# Editing a minibinder against ribosomal protein bS6

The target is the bacterial small ribosomal subunit protein bS6: MRTYETVLIVNPQIVGDEYTAVIEKFKGVLTDQNAEILKVDEWGTKRLAYPVKKCEQGTYVLINFNAENVVIKEFERRMRLDDAVIKFQTLILENGLEEVAEAEESVEEAEEGATEEKADE

The starting minibinder is: GKVKELKVKYSYEEKKDYVKIYFDSYFKYEKEYEYKYLKYLQKMKVKKKKGESLEEVLKRGLRQYIRMALVQLQ

A model of the two together, with the target as the first chain:
Amino acid sequence: MRTYETVLIVNPQIVGDEYTAVIEKFKGVLTDQNAEILKVDEWGTKRLAYPVKKCEQGTYVLINFNAENVVIKEFERRMRLDDAVIKFQTLILENGLEEVAEAEESVEEAEEGATEEKADE
Amino acid sequence: GKVKELKVKYSYEEKKDYVKIYFDSYFKYEKEYEYKYLKYLQKMKVKKKKGESLEEVLKRGLRQYIRMALVQLQ
Repeated sequence: MRTYETVLIVNPQIVGDEYTAVIEKFKGVLTDQNAEILKVDEWGTKRLAYPVKKCEQGTYVLINFNAENVVIKEFERRMRLDDAVIKFQTLILENGLEEVAEAEESVEEAEEGATEEKADE
Repeated sequence: GKVKELKVKYSYEEKKDYVKIYFDSYFKYEKEYEYKYLKYLQKMKVKKKKGESLEEVLKRGLRQYIRMALVQLQ
């Protein structure tokens, strides 16, 4: 049992209910294999450094979870097969829950930065 | 490609409830037995959390930016 962090990039044309369905699908892939989801952070749609599968933007989602090593194999297989996911990367968090706690604070605040705020100053 | 070097420069504007961060960075990565360079610009708004210092907000934003870049270049 180890703590993982997966960042996936969703095709930015997938929005609304379809986007939500993608997120719920991959949460289900994890929970069906007895993984424990610790956090799901949606970073929003961002410009990519270079086009990925002909997309110049991508919608970033971060998932932190505890799972057995075998779960990662199937999780990444499912992401590889889904055309909605244009790229992903999974990392092992060496410090476990402490790393998740720091990431959770960071990511939850950053989602707002994808849109312009109203006339503030 | 495999990332060999990441250089990140940034500037920021502090607002009442958030910090805008402007990134100017490049990535040196290996592709087909050659090194290539990718320049990457982006901006972020990072909402302040209760009791969080400016330095802590910038650190959070920087970490997120680096993760966003690394997943793209793996």

All structures and effects on binding described here are computed, and none has been tested by experiment.

## Gln42→Val, Lys45→Gln, Lys49→Leu and Arg60→Val

Do these four edits weaken the interaction between the binder and the target? Yes, they are predicted to weaken it.

Only Gln42, on the binder's third strand, starts with a steady contact, a hydrogen bond to the backbone of target Arg47. Valine's side chain cannot form hydrogen bonds; the contact disappears and the binder shifts. That loss is a plausible cause, although the edits also remove three positive charges. The starting design remains the template, the best design so far, from which each mutant is made.

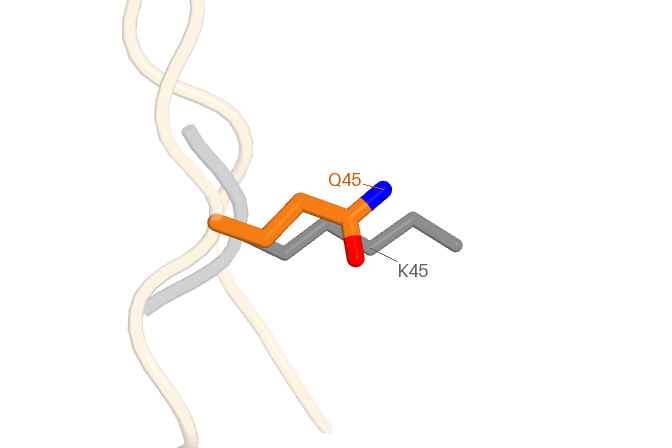
Binder edit Lys45→Gln has no target residue near enough to draw; close-ups show old side chains in gray, new ones in orange and target residues in blue. These views use one predicted model apiece and draw its polar contacts as dashes; the description keeps to bonds found in a majority of the models.

## Leu38→Val

Weaker or stronger: the binder with Leu38→Val? Weaker, according to the prediction.

Leu38, also on the third strand, rests against target Ala49 and Tyr50. Valine only grazes Ala49, and the binder adopts a different pose. Both side chains are hydrophobic, so leucine's extra reach seems to matter at this target loop.

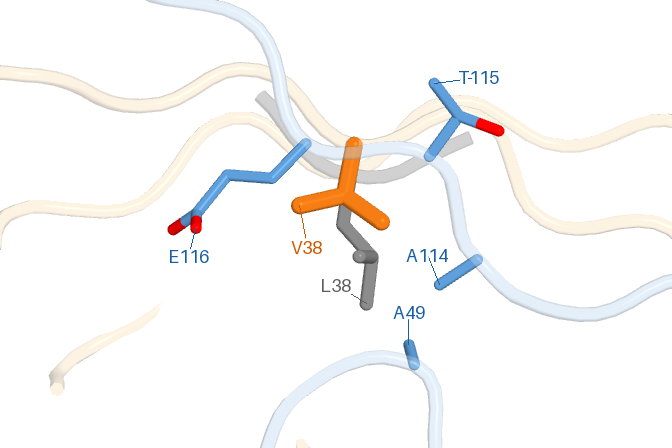
Binder edit Leu38→Val is shown with target Ala49, Ala114, Thr115 and Glu116.

## Tyr18→Phe

If the template acquires Tyr18→Phe, which direction does binding move? Sharply downward, the prediction says.

Tyr18, on the binder's second strand, has no steady target contact, yet removing its hydroxyl leaves the complex without a reliable modelled arrangement. The contacts do not explain this result.

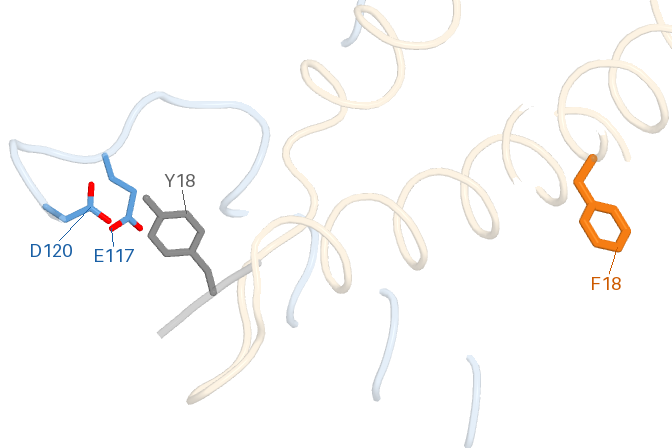
Binder edit Tyr18→Phe is shown with target Glu117 and Asp120.

## Gln42→His

Does Gln42→His give the target a stronger partner than the template? No, a much weaker one is predicted.

Glutamine hydrogen-bonds to the backbone of target Arg47, whereas the histidine mutant cannot be placed with confidence. Histidine is polar too, but its rigid ring may be unable to put a bonding group where glutamine's flexible amide does.

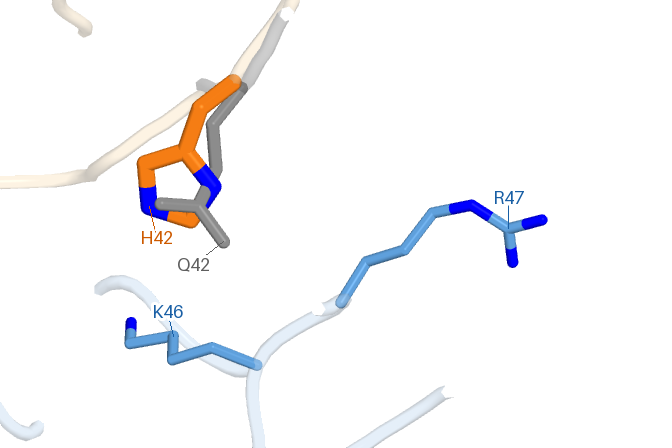
Binder edit Gln42→His is shown with target Lys46 and Arg47.

## Lys15→Arg, Met44→Leu, Lys47→Arg and Met68→His

Does this mutant gain or lose affinity compared with the template? It loses a great deal of predicted affinity.

Met68, on the binder's helix, nestles against target Trp43, Lys46 and Tyr60, and its backbone hydrogen-bonds to Tyr60. The other three positions have no steady contacts. No dependable pose emerges for the mutant. A polar histidine on that largely aromatic surface is the natural suspect, though its effect is not isolated.

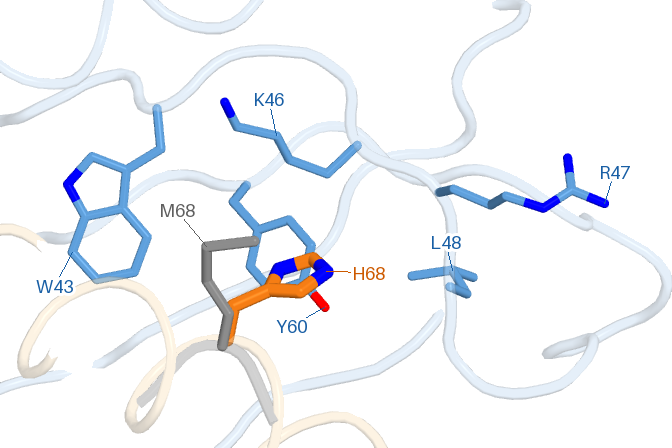
Binder edit Met68→His is shown with target Trp43, Lys46, Leu48 and Tyr60.

## Lys15→Met, Lys49→Tyr, Gln64→Ser and Leu70→Phe

What happens to affinity when these edits enter the binder? Predicted affinity falls steeply.

In the template's helix, Gln64 lies against target Trp43 and Leu70 brushes target Gln89; the two loop lysines make no lasting contact. The mutant's placement is uncertain. Serine may be too short to cover Trp43, or phenylalanine too bulky, but these possibilities cannot be separated.

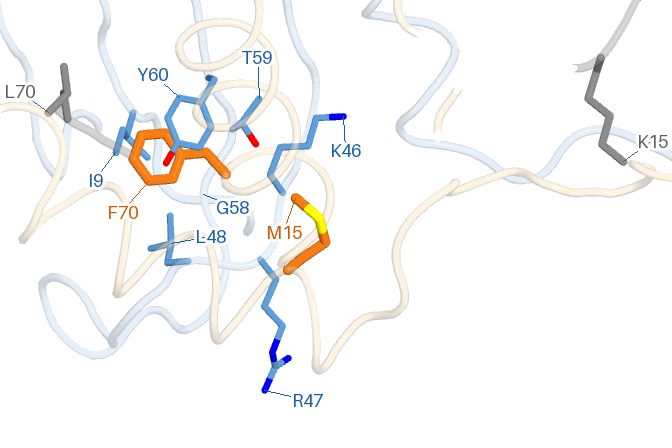
Binder edits Leu70→Phe and Lys15→Met are shown with target Ile9, Lys46, Arg47, Leu48 and Tyr60.

## Gln74→Ile

Does Gln74→Ile weaken the interaction? Yes, the modelled interaction is weaker.

The binder's terminal Gln74 hydrogen-bonds to the backbone of target Phe88 and leans on Gln89. Isoleucine keeps the Gln89 contact but loses that bond, instead bonding through its own backbone to target Lys87. As the pose shifts, binder Phe27 meets target Ala49 and binder Arg63 forms a salt bridge with target Glu99. These additions apparently fail to replace an amide suited to the target strand's backbone.

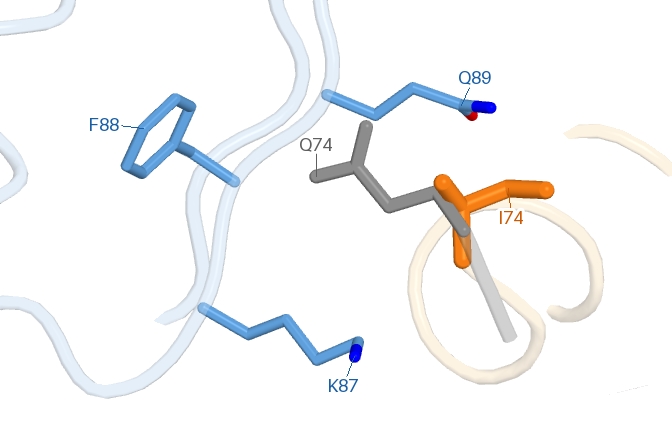
Binder edit Gln74→Ile is shown with target Lys87, Phe88 and Gln89.

## Tyr40→Asn, Lys49→Arg, Gln64→Arg and Gln72→Asp

Weaker or stronger: the binder with these four edits? Far weaker, by prediction.

Binder Tyr40 and Gln72 both grip one stretch of the target. Tyr40 bonds to the backbone of Arg47 and covers Leu48 and Ala49, while Gln72 lies along Leu48 to Tyr50 and hydrogen-bonds with Ala49 and Tyr50. The mutant has no trustworthy pose. Shortening both side chains could release this stretch, although the change at Gln64, beside target Trp43, may also contribute.

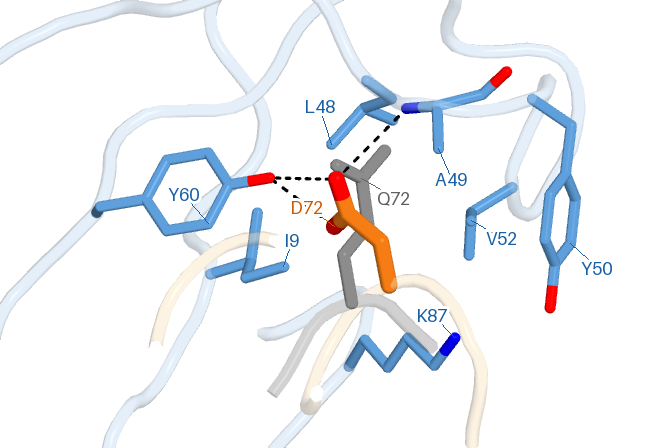
Binder edit Gln72→Asp is shown with target Leu48, Ala49, Tyr50 and Tyr60.

## Tyr40→Gln, Lys45→Arg, Met68→Ile and Gln72→Asp

Suppose the template acquires these edits: which way does binding move? It is expected to drop a long way.

Binder Tyr40 and Gln72 are again replaced, now alongside Met68, and no convincing complex results. Disturbing the contacts with target Arg47 to Tyr50 together with those at Trp43 and Tyr60 probably removes too much support. No single edit can be blamed.

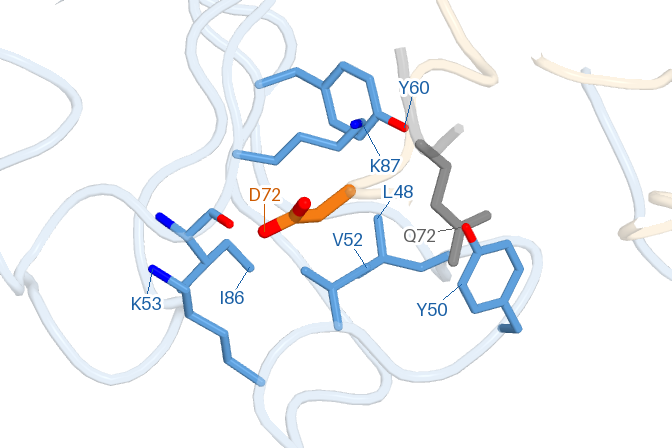
Binder edit Gln72→Asp is shown with target Leu48, Tyr50, Val52 and Lys87.

## Val71→His

Could Val71→His give the target a stronger partner? No, the computed partner is far weaker.

Val71, on the binder's helix, sits among target Val7, Ile9, Tyr60, Phe88 and Gln89, a mostly nonpolar patch of sheet. With histidine, the binder finds no well-defined position. The larger, more polar ring probably fits poorly where a compact hydrocarbon sits comfortably.

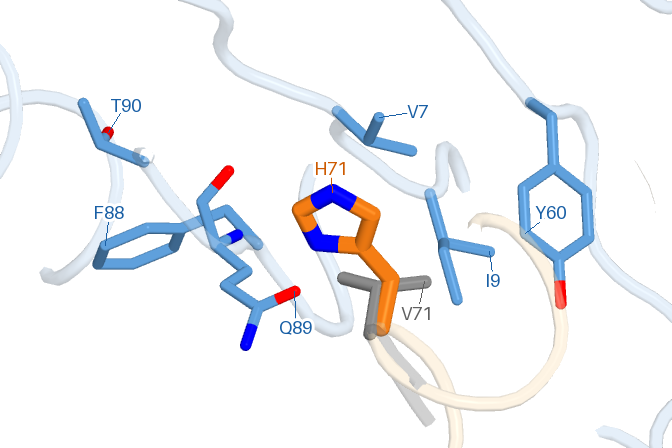
Binder edit Val71→His is shown with target Val7, Ile9, Tyr60, Phe88 and Gln89.

## Lys15→Tyr, Lys47→Glu, Arg63→Pro and Leu73→Tyr

Is affinity gained or lost in this mutant? Much of the predicted affinity is lost.

Binder Arg63 forms a salt bridge with target Glu5, Leu73 skims target Tyr50 and Lys87, and neither binder lysine has a steady partner. The mutant cannot be positioned reliably. Proline removes the bridging charge and tends to break helices, making it a likely but unproven cause.

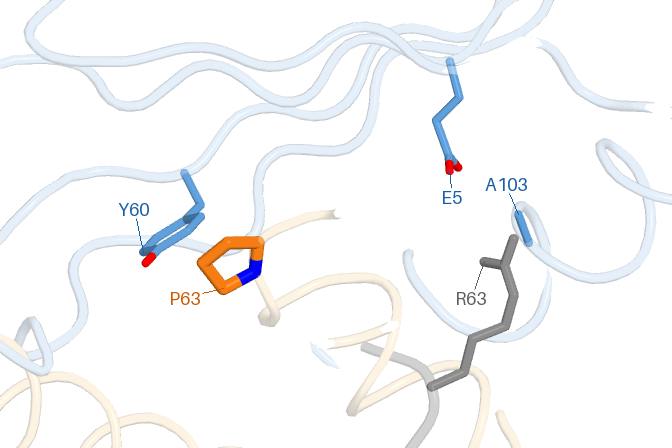
Binder edit Arg63→Pro is shown with target Glu5, Tyr60 and Ala103.

## Met68→Phe

What happens to affinity when Met68→Phe is introduced? Computed affinity falls sharply.

An aromatic ring might seem a good match for target Trp43 and Tyr60, yet this edit alone leaves no credible pose. Methionine's slender, flexible chain presumably follows the surface they form with Lys46 in a way a rigid ring cannot.

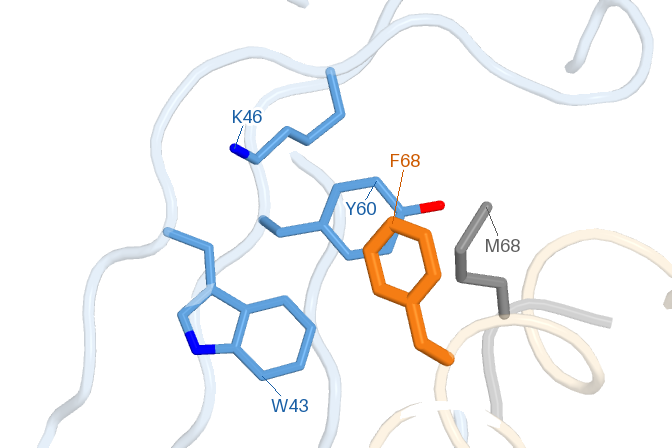
Binder edit Met68→Phe is shown with target Trp43, Lys46 and Tyr60.

## Lys45→Arg, Lys49→Asn, Gln64→Arg and Met68→Ile

Do these edits weaken the interaction? Yes, they weaken it in the prediction.

The binder takes a different pose. Its Arg45 gains a backbone hydrogen bond with target Glu102 and touches Val107, while its Asn49 stays free. Binder Arg64 trades the Trp43 contact for salt bridges with target Glu5 and Asp41 and a bond to the Ala101 backbone, but approaches the like charge of target Lys39. Binder Ile68 touches target Val7, Trp43, Tyr60 and Leu62, losing the Lys46 contact and the bond to Tyr60. Repulsion or the loss of methionine's fit may outweigh the new contacts.

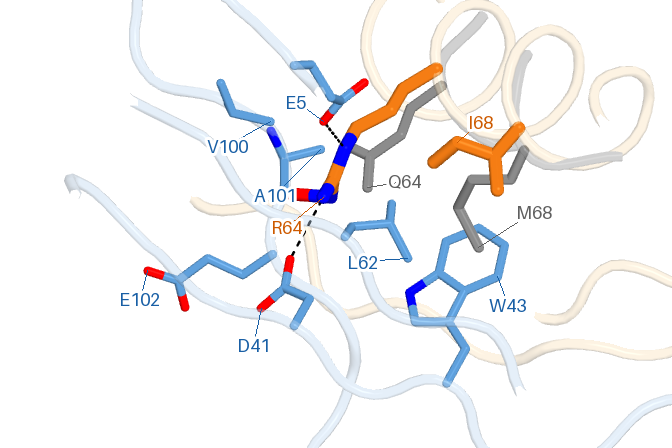
Binder edits Gln64→Arg and Met68→Ile are shown with target Glu5, Asp41, Trp43, Leu62 and Ala101.

## Gln42→Trp, Met44→Ile, Gln64→Trp and Leu70→Thr

Weaker or stronger: the binder carrying this set? Much weaker, as modelled.

Tryptophans replace the glutamines that meet target Arg47 and Trp43, while the other two positions have little or no contact to lose. No clear binding arrangement remains. Crowding or loss of the Arg47 backbone bond could be responsible.

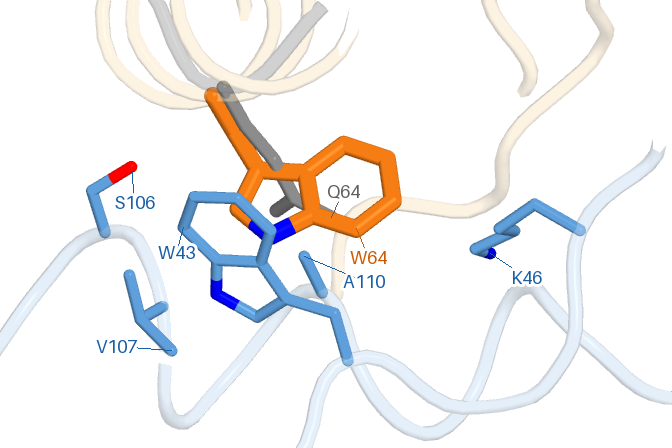
Binder edit Gln64→Trp is shown with target Trp43, Lys46 and Val107.

## Leu73→Ala

If the template acquires Leu73→Ala, which direction does binding move? Upward, the prediction says.

Leu73, just past the binder's helix, makes only glancing contact with target Tyr50 and Lys87. Alanine still brushes Tyr50, the pose shifts, and binder Arg67 now packs against its salt-bridge partner, target Glu5. Trimming a marginal side chain may let the helix settle better. This mutant becomes the template.

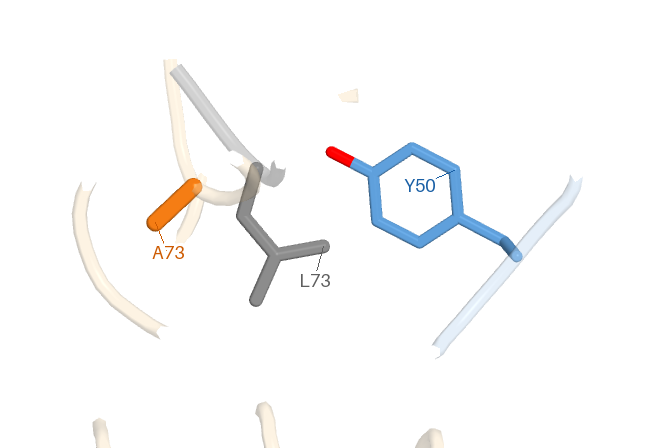
Binder edit Leu73→Ala is shown with target Tyr50.

## Leu38→Asp

Does Leu38→Asp give the target a stronger partner than the new template? No, a far weaker one is predicted.

A short, charged side chain replaces the leucine covering target Ala49 and Tyr50, and the pose becomes uncertain. Together with the milder setback from valine, this suggests that the position needs both reach and nonpolar character. The edit is not kept.

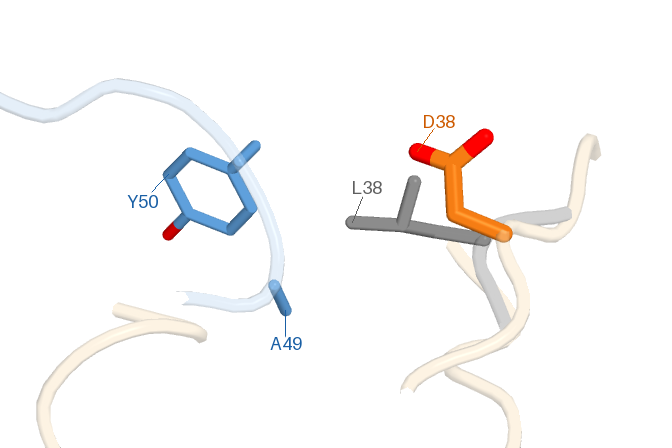
Binder edit Leu38→Asp is shown with target Ala49 and Tyr50.

## Leu6→Ala, Val8→Ile, Ser25→Gly and Gln64→Arg

Does this mutant gain or lose affinity compared with the template? It gains predicted affinity.

Binder Arg64 keeps glutamine's contact with target Trp43, adds Val107 and hydrogen-bonds to the backbone of Glu105. Positions 6 and 8, on the binder's first strand, give up faint contacts with the target's acidic tail, and position 25 has no steady contact before or after. In the shifted pose, binder Gln74 gains packing with target Lys87, while binder Arg67 and Gln72 lose theirs with Glu5 and Ala49, respectively.

Arginine's long chain and charged tip plausibly suit a site between an aromatic ring and an acidic tail. However, the edit is never tested alone and also appears in two unsuccessful mutants, so credit belongs to the set. All four edits are kept.

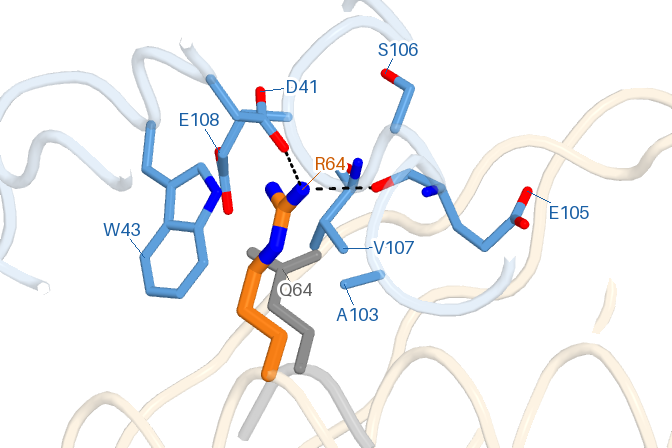
Binder edit Gln64→Arg is shown with target Asp41, Trp43, Glu105 and Val107.

## What bS6 wants from a binder

The best design combines Leu6→Ala, Val8→Ile, Ser25→Gly, Gln64→Arg and Leu73→Ala, and is predicted to bind far better than the start, with a confidently modelled interface.

Its sequence is: GKVKEAKIKYSYEEKKDYVKIYFDGYFKYEKEYEYKYLKYLQKMKVKKKKGESLEEVLKRGLRRYIRMALVQAQ

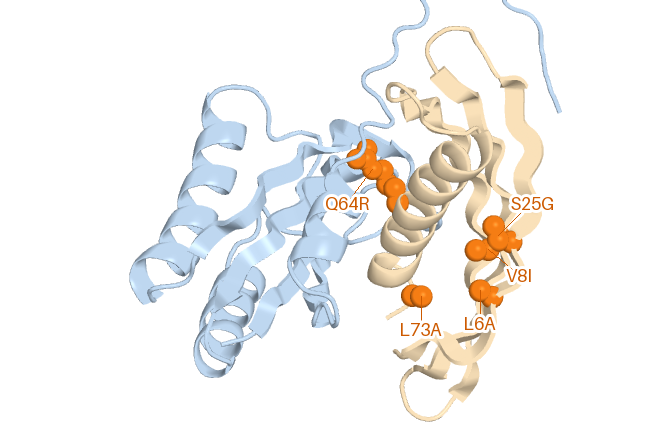
The whole final complex shows the target in pale blue and the binder in pale orange, with side chains that differ from the start as orange spheres.

The predictions favor a binder helix with closely fitted nonpolar side chains: flexible Met68 against target Trp43 and Tyr60, and compact Val71 against Val7, Ile9 and Phe88. Beside them, binder Arg67 pairs with target Glu5, though it is never varied. Binder Leu38 and Tyr40 supply sizeable hydrophobic surfaces for the target's Leu48 to Tyr50 loop, while the amides of Gln42, Gln72 and Gln74 bond to the target backbone at Arg47, Ala49 and Phe88.

At the edges, the favored design has a small residue at position 73 and turns positive side chains, including Lys45, Arg63 and Arg64, toward the target's acidic tail. The predictions argue against rings at binder positions 68 and 71, shorter or charged replacements for Leu38, giving up the amides at 42 and 74, and removing the hydroxyl of Tyr18, even though it makes no steady contact with the target.